Student: What is the target?

Tutor: ParE1/3/4, a toxin from Hyphomicrobiales. The site combines a helical surface with adjoining loops and strands, and the binder is a nanobody.

Student: Here is the target sequence: MRHIRWSTAAEADFDEIITFIAAANHVAAEKIEQLIEDRVDRLRDFPNLGRIGKPENTRELLIIGTPYFAVYILDSDPLVLRILHGAQRWPPTDPE

And the starting nanobody, numbered sequentially along its chain: EVQLVESGGGLVQAGGSLRLSCVASGITIKDDFMAWYRQPPGNERDWVATIVGDFKMYADSVKGRFTVSRDNAKNTLYLQMNSLEPEDTATYYCWDLESDIWGQGTLVTVSS

In silico complex, binder last:
């Protein structure tokens, strides 16, 4: 069984999302937190579940029920790089 | 046994309004984590709105025009769509986290 690893940036992204929601509704924040964790945990058994991402060697896992997606790479274990809102640009520099 | 059934779709002129309903059977949707999605013709399903208890989130493209709500007594989720645009043309689906099921969809066509 694979372990899911989280970059410092992904942990910060996740904390920011949950903190923002919790300021409005603590119960909603707990449910969204659990949903994101559960979806990312599926990568243990299905590492190719995310669609191929734009940066080389990345994948994007949509978190159904939310506007968020996880950007990850496949090392020996899946490594989550970011948790982003669908309206955010990724990668940060767009071609024209 | 568990079903979500969307209704309220139809043909409407730009600028008009529609209210979609998603009636749940086989489960009680009180305070459930639920969402509306839409699939424009020839495109993938796009997130529209989420409701978790009283908390609501909306896609930027519909914010200010669409409102998600729930009537626990009728076991029904609603999507009120105002100021409709041709780009809102899609099949609209409801989704429930706990049951992890989708409805069959209801078609909304917005003419100019």
């Amino acid at each position: 069984m694979r372990h899911i690893r989280w970059s410092t940036a992904a942990e910060a992204d996740f904390d920011e999302i949950i903190t923002f929601i919790a300021a409005a509704n603590h119960v909603a924040a707990e449910k969204i937190e659990q949903l994101i964790e559960d979806r990312v945990d599926r990568l243990r058994d299905f590492p190719n579940l995310g669609r191929i991402g734009k940066p080389e060697n990345t994948r994007e896992l949509l978190i159904i029920g939310t506007p968020y997606f996880a950007v990850y790479i496949l090392d020996s274990d899946p490594l989550v790089l970011r948790i982003l809102h669908g309206a955010q640009r990724w990668p940060p520099t767009d071609p024209e | 046994e568990v079903q979500l059934v969307e209704s309220g779709g139809g043909l409407v002129q730009a600028g008009g309004s529609l209210r979609l309903s998603c009636v749940a059977s086989g489960i009680t949707i009180k305070d459930d984590f639920m969402a509306w999605y839409r699939q424009p013709p020839g495109n993938e399903r796009d997130w529209v709105a989420t409701i978790v208890g009283d908390f609501k989130m909306y896609a930027d493209s519909v914010k200010g025009r669409f409102t998600v709500s729930r009537d626990n007594a009728k076991n029904t989720l609603y999507l009120q769509m105002n100021s409709l645009e041709p780009e809102d043309t899609a099949t609209y689906y409801c989704w429930d986290l706990e049951s992890d099921i989708w409805g069959q969809g209801t078609l909304v066509t917005v003419s100019s």

Tutor: All structures and binding effects here are computed, not measured. Each variant is compared with the baseline, the best design so far.

Student: Binder F33 in CDR1 touches target K31, I32, L35 and G65; F55 in CDR2 touches I21, A24, N25 and A28. Which way does affinity move with F33->Y and F55->W?

Tutor: Sharply downward, in the prediction. No reliable pose emerges. The larger rings may crowd the helices, but neither can be blamed individually.

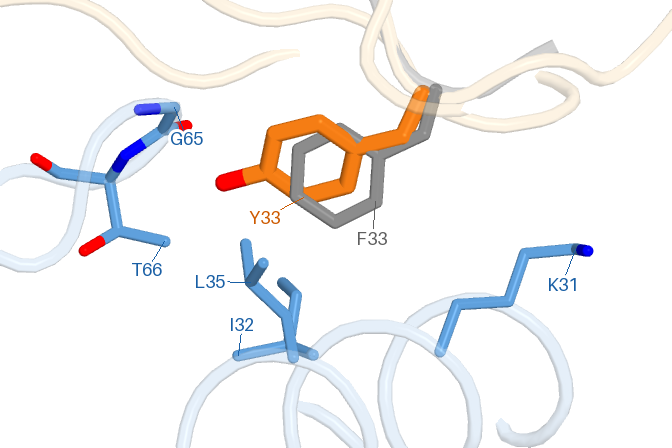
F33->Y overlaid on the earlier pose near target K31, I32 and L35, with the old side chain gray, the new orange and the target blue. Dashes in these pictures mark polar contacts in a single prediction; the discussion ignores those that don't recur across predictions.

Student: In CDR3, W95 rests on target I64 and G65, while L97 grazes L35 and R39. Briefly: W95->P with L97->D, and binding?

Tutor: Predicted to impair it. D97 touches I64 and hydrogen-bonds to R39 and R42 through backbone, but P95 keeps only I64. Losing the broad ring may outweigh the gains.

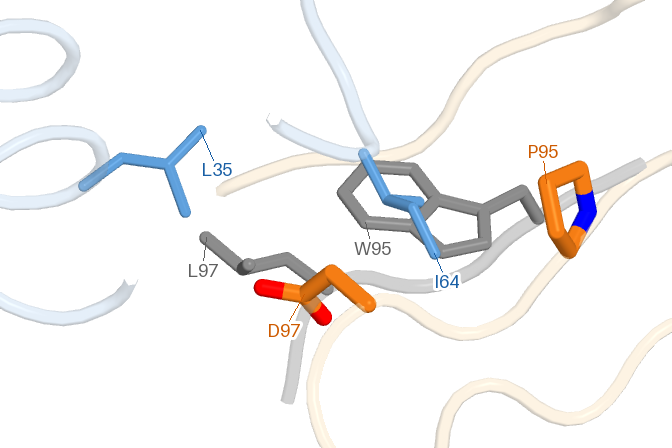
W95->P and L97->D near target L35 and I64, with the old binder overlaid on the new pose.

Student: Does W95->Y alone, at that same I64 and G65 contact, hurt binding?

Tutor: Yes, it is predicted to. Y95 holds I64 but loses G65, perhaps covering less of the loop in this setting.

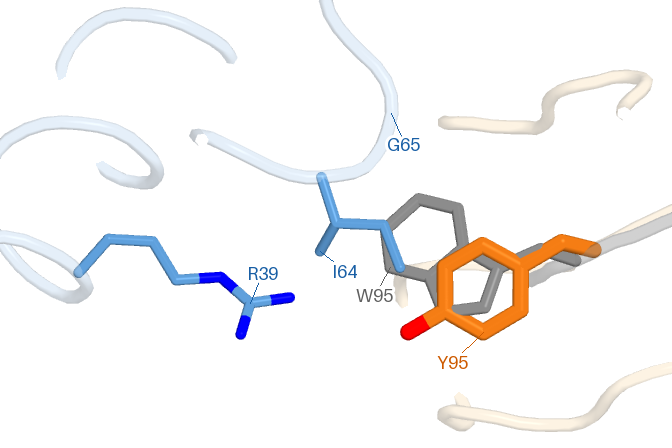
W95->Y beside target R39, I64 and G65.

Student: F55 lies against the target's helical surface, and CDR3's D100 has no stable partner. Is the interaction likely reinforced by F55->Y with D100->E?

Tutor: Yes, likely reinforced, and this becomes the baseline. Y55 keeps the same contacts, while E100 forms salt bridges with target R39 and R42. Glutamate's extra carbon plausibly supplies the reach, though the mutations' contributions aren't separated.

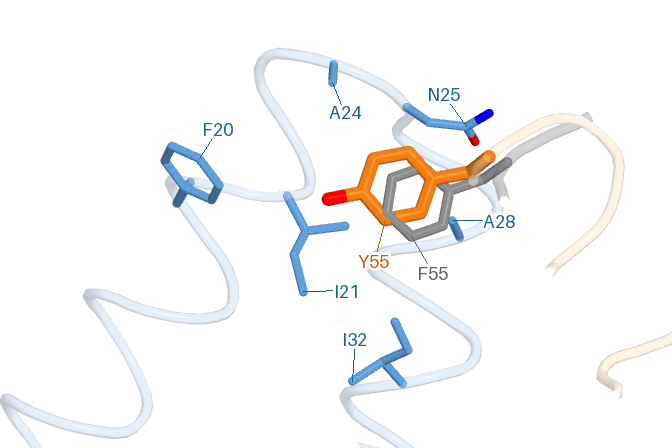
F55->Y beside target I21, A24, N25 and A28.

Student: Binder D31 in CDR1 only brushes target K31. Where does affinity go with D31->M?

Tutor: Upward, by prediction, so M31 is carried forward. It makes no lasting contact itself, but binder D32 now pairs with K31, A35 meets G65, and V52 meets I32. The benefit looks indirect.

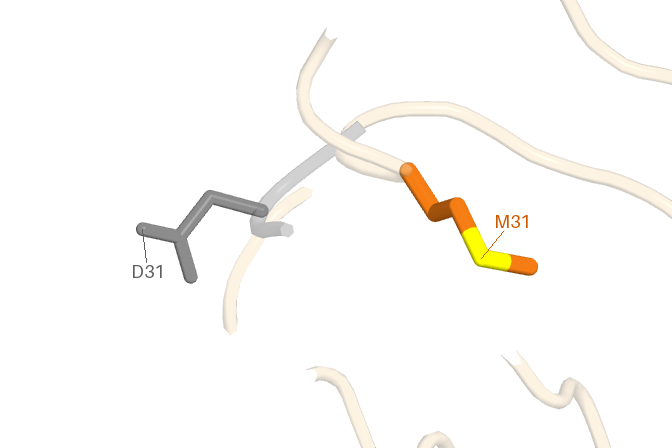
D31->M, with the old binder overlaid on the new pose and no target residue close enough to draw.

Student: F33 covers target K31, I32, L35 and G65. What does F33->V do for binding?

Tutor: The model says it impairs it. Valine scarcely reaches K31 and L35, and is probably too short to span helix and loop.

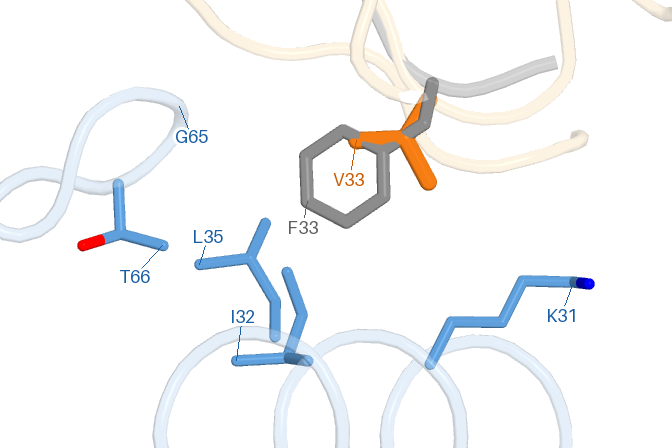
F33->V near target K31, I32, L35 and G65.

Student: Y55 sits on target I21, A24, N25 and A28, and E100 pairs with R39 and R42. Do Y55->T and E100->K hurt?

Tutor: Yes, predicted binding suffers badly, with no dependable pose. A ring is lost and a positive charge is introduced near two arginines; either could be responsible.

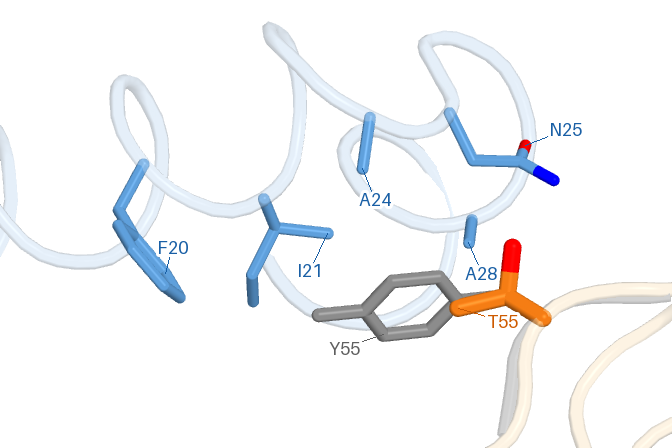
Y55->T overlaid on the earlier pose near target I21, A24, N25 and A28.

Student: With those same contacts at stake, are the reversions Y55->F and E100->D likely to reinforce the interaction?

Tutor: No, likely severely undermined. The pose shifts, F55 misses N25, D100 finds no partner, and D32 loses K31. M31's benefit may depend on one or both replaced residues.

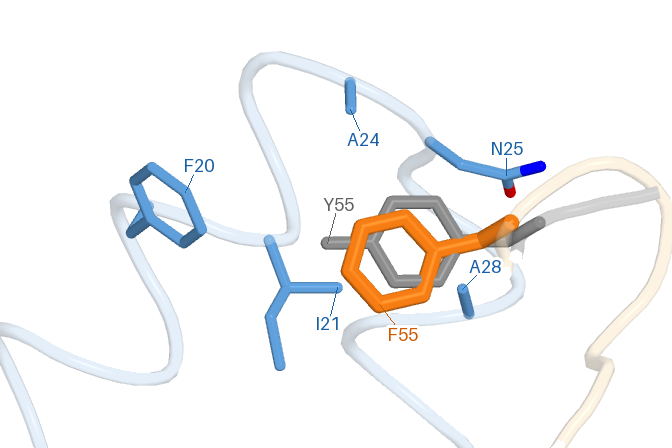
Y55->F beside target I21, A24, N25 and A28.

Student: W95 still covers target I64 and G65, and L97 skims L35 and R39. Which way with W95->Y and L97->S?

Tutor: Predicted affinity rises, giving a new baseline. Y95 keeps both contacts, and S97 touches L35 and makes a backbone hydrogen bond with R39. Binder E100 settles against R39, and F33 trades G65 for T66. Since W95->Y alone did worse earlier, context seems to matter; serine may let CDR3 sit closer.

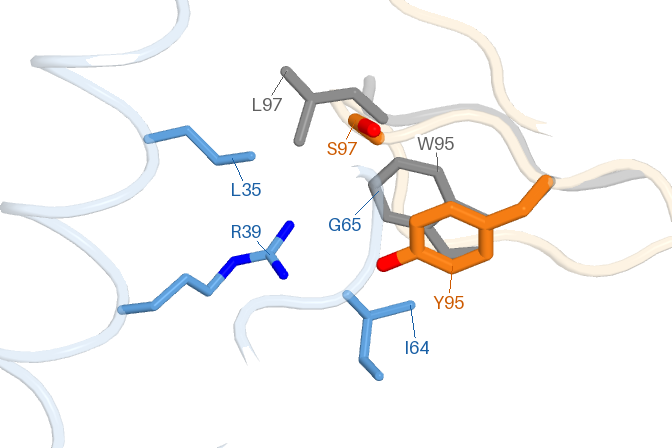
W95->Y and L97->S near target L35, R39, I64 and G65.

Student: CDR2's D54 hardly meets target N25, while S97 engages L35 and R39. Briefly: D54->V with S97->Q?

Tutor: Expected to impair binding. V54 remains peripheral, and Q97 keeps L35 but loses the R39 hydrogen bond. Glutamine's length may disturb that fit, though valine could contribute.

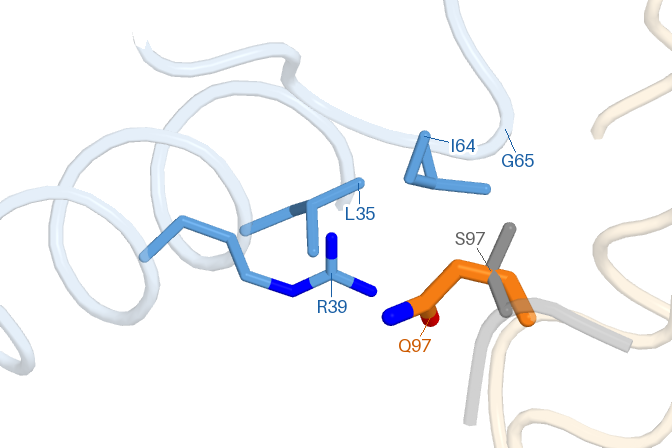
S97->Q near target L35 and R39.

Student: Does Y55->S hurt, where the ring touches target I21, A24, N25 and A28?

Tutor: Yes, computed binding weakens. Serine retains only N25, suggesting that a hydroxyl cannot substitute for a ring on this largely nonpolar patch.

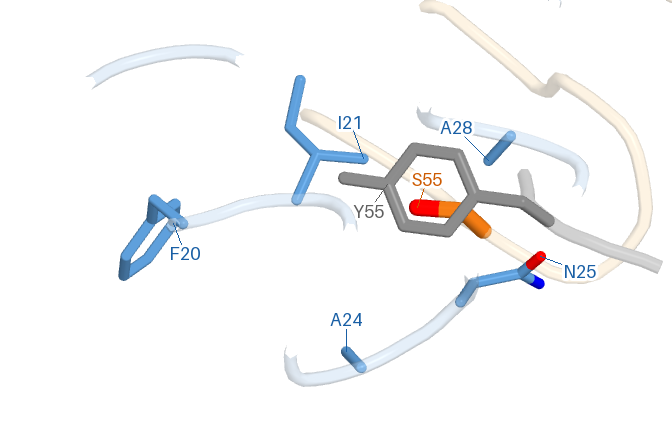
Y55->S beside target I21, A24, N25 and A28.

Student: CDR2's M57 contacts target P67 and Y68, and E100 holds both arginines. Are M57->F and E100->Y likely to strengthen the interaction?

Tutor: No, likely to weaken it greatly. F57 adds I21 and I32, but Y100 merely leans on R39, and S97's hydrogen bond disappears. The lost salt bridges may outweigh the extra packing.

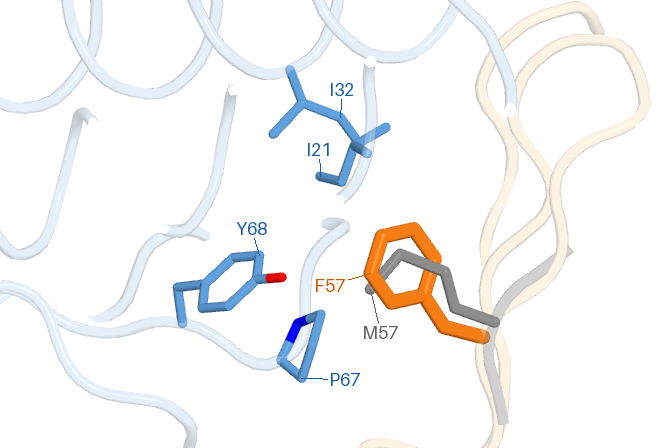
M57->F among target I21, I32, P67 and Y68.

Student: Y95 lies on target I64 and G65, with E100 at R39 and R42. Where does affinity go with Y95->W and E100->D?

Tutor: Downward, the model predicts. W95 keeps both contacts, but the shorter D100 reaches only R42. Binder F33 also loses T66, A35 loses G65, and S97 loses its R39 bond, so either mutation could matter.

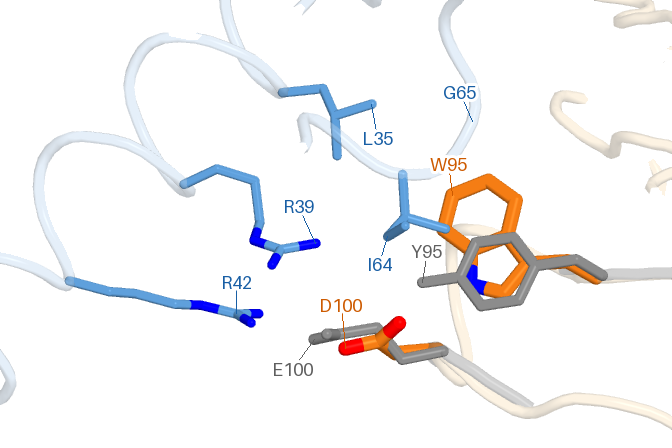
Y95->W and E100->D near target R39, R42, I64 and G65.

Student: Binder A35, in CDR1, nestles against target G65. A35->Y and binding?

Tutor: Predicted to impair it heavily, leaving no credible pose. Glycine allows a very close approach, which probably leaves no room for tyrosine.

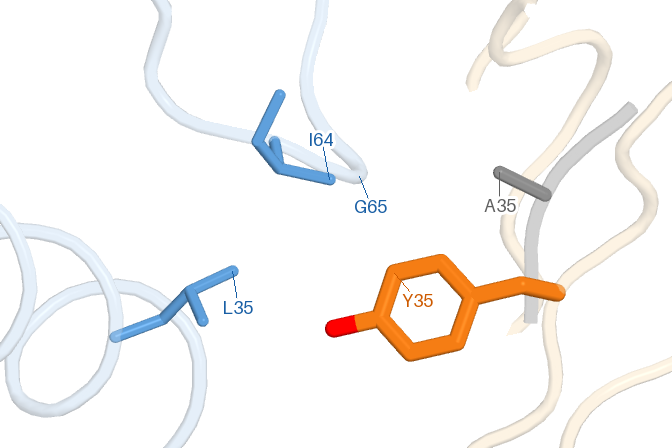
A35->Y near target L35, I64 and G65.

Student: F33 touches target K31, I32, L35 and T66, and S97 meets L35 and R39. Do F33->M and S97->G hurt?

Tutor: Yes, by prediction. M33 keeps only K31 and L35, and G97 just grazes R39. Both plausibly leave the surface less well filled.

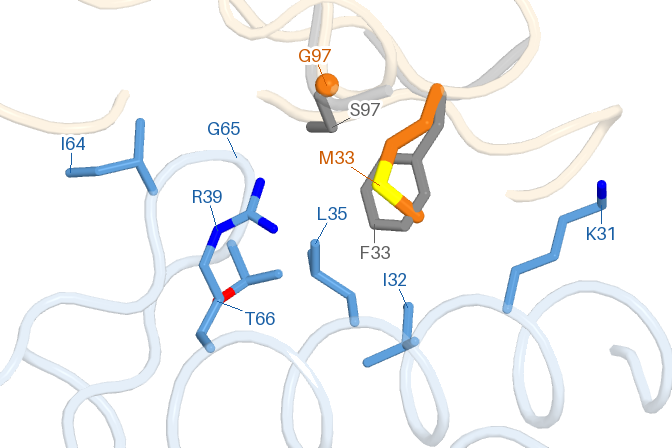
F33->M and S97->G near target K31, I32, L35, R39 and T66.

Student: Is Y95->G, at the contact with target I64 and G65, likely to reinforce the interaction?

Tutor: No, likely to undermine it. Glycine makes no lasting contact, presumably leaving I64's nonpolar side chain less covered.

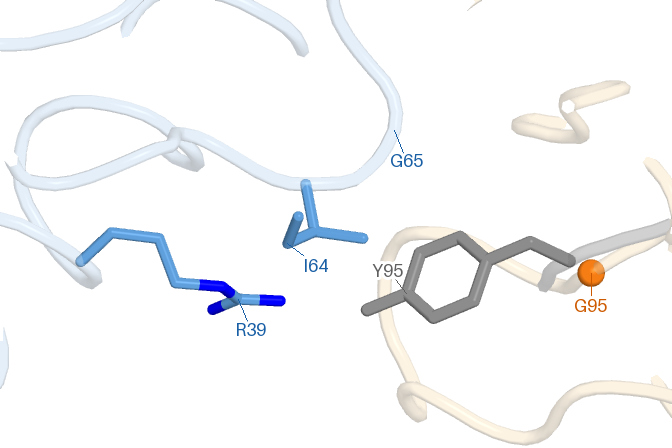
Y95->G near target R39, I64 and G65.

Student: Y55 spans target I21, A24, N25 and A28, and Y95 covers I64 and G65. Which direction with Y55->H and Y95->W?

Tutor: Steeply downward, as modelled. The smaller, more polar H55 loses I21 and A24. W95 keeps its contacts, but the same F33, A35 and S97 contacts vanish again, so both mutations may contribute.

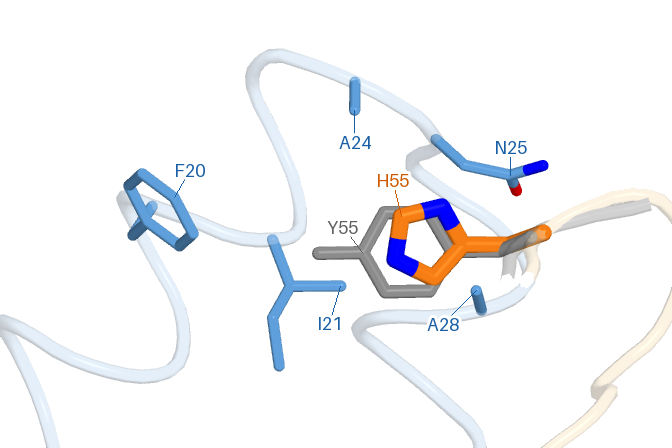
Y55->H beside target I21, A24, N25 and A28.

Student: Binder D32 pairs with target K31, and Y95 rests on I64 and G65. Briefly: D32->A with Y95->W?

Tutor: Predicted to impair binding. Alanine gives up the salt bridge. W95 holds its contacts, yet those three neighboring ones disappear once more, although F33 regains G65. The recurrence suggests that tryptophan's bulk unsettles this arrangement.

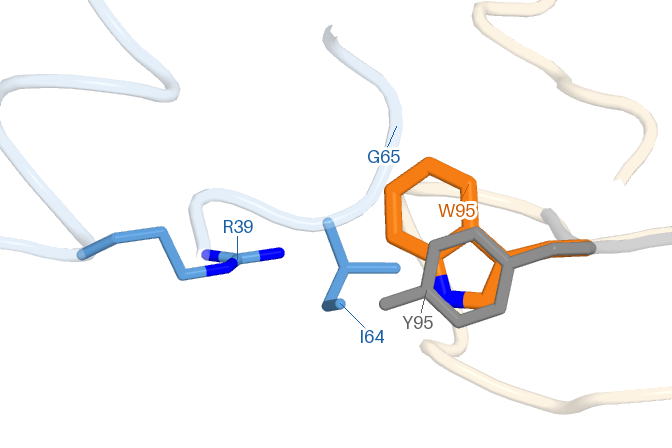
Y95->W near target R39, I64 and G65.

Student: Which design is best overall?

Tutor: The one carrying D31->M, F55->Y, W95->Y, L97->S and D100->E. It has a confidently modelled interface and far better predicted binding than the start.

Its sequence is: EVQLVESGGGLVQAGGSLRLSCVASGITIKMDFMAWYRQPPGNERDWVATIVGDYKMYADSVKGRFTVSRDNAKNTLYLQMNSLEPEDTATYYCYDSESEIWGQGTLVTVSS

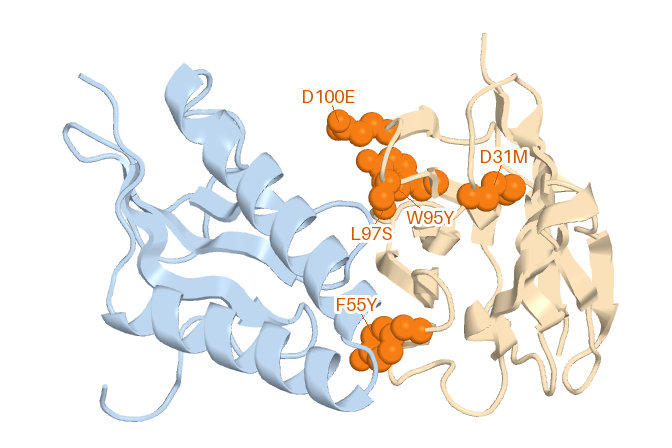
The final complex, with the target pale blue, the binder pale orange and side chains differing from the start as orange spheres.

Student: So what does this target want from a binder?

Tutor: The predictions favor aromatic rings on its nonpolar patches: binder F33 over target I32 and L35, Y55 over I21, A24 and A28, and Y95 over I64, alongside a small S97. They favor acids facing its positive charges, with D32 at K31 and the longer E100 at R39 and R42, plus M31 for an apparently indirect benefit.

Around target G65 to P67, the favored design keeps A35 small and retains Y37, W47 and T50, though those three are never varied. The predictions argue against bulk at binder position 35, small replacements for the three rings, tryptophan at 95 beside S97, and shortening or removing the acid at 100, with the caveat that several of these preferences rest on paired mutations.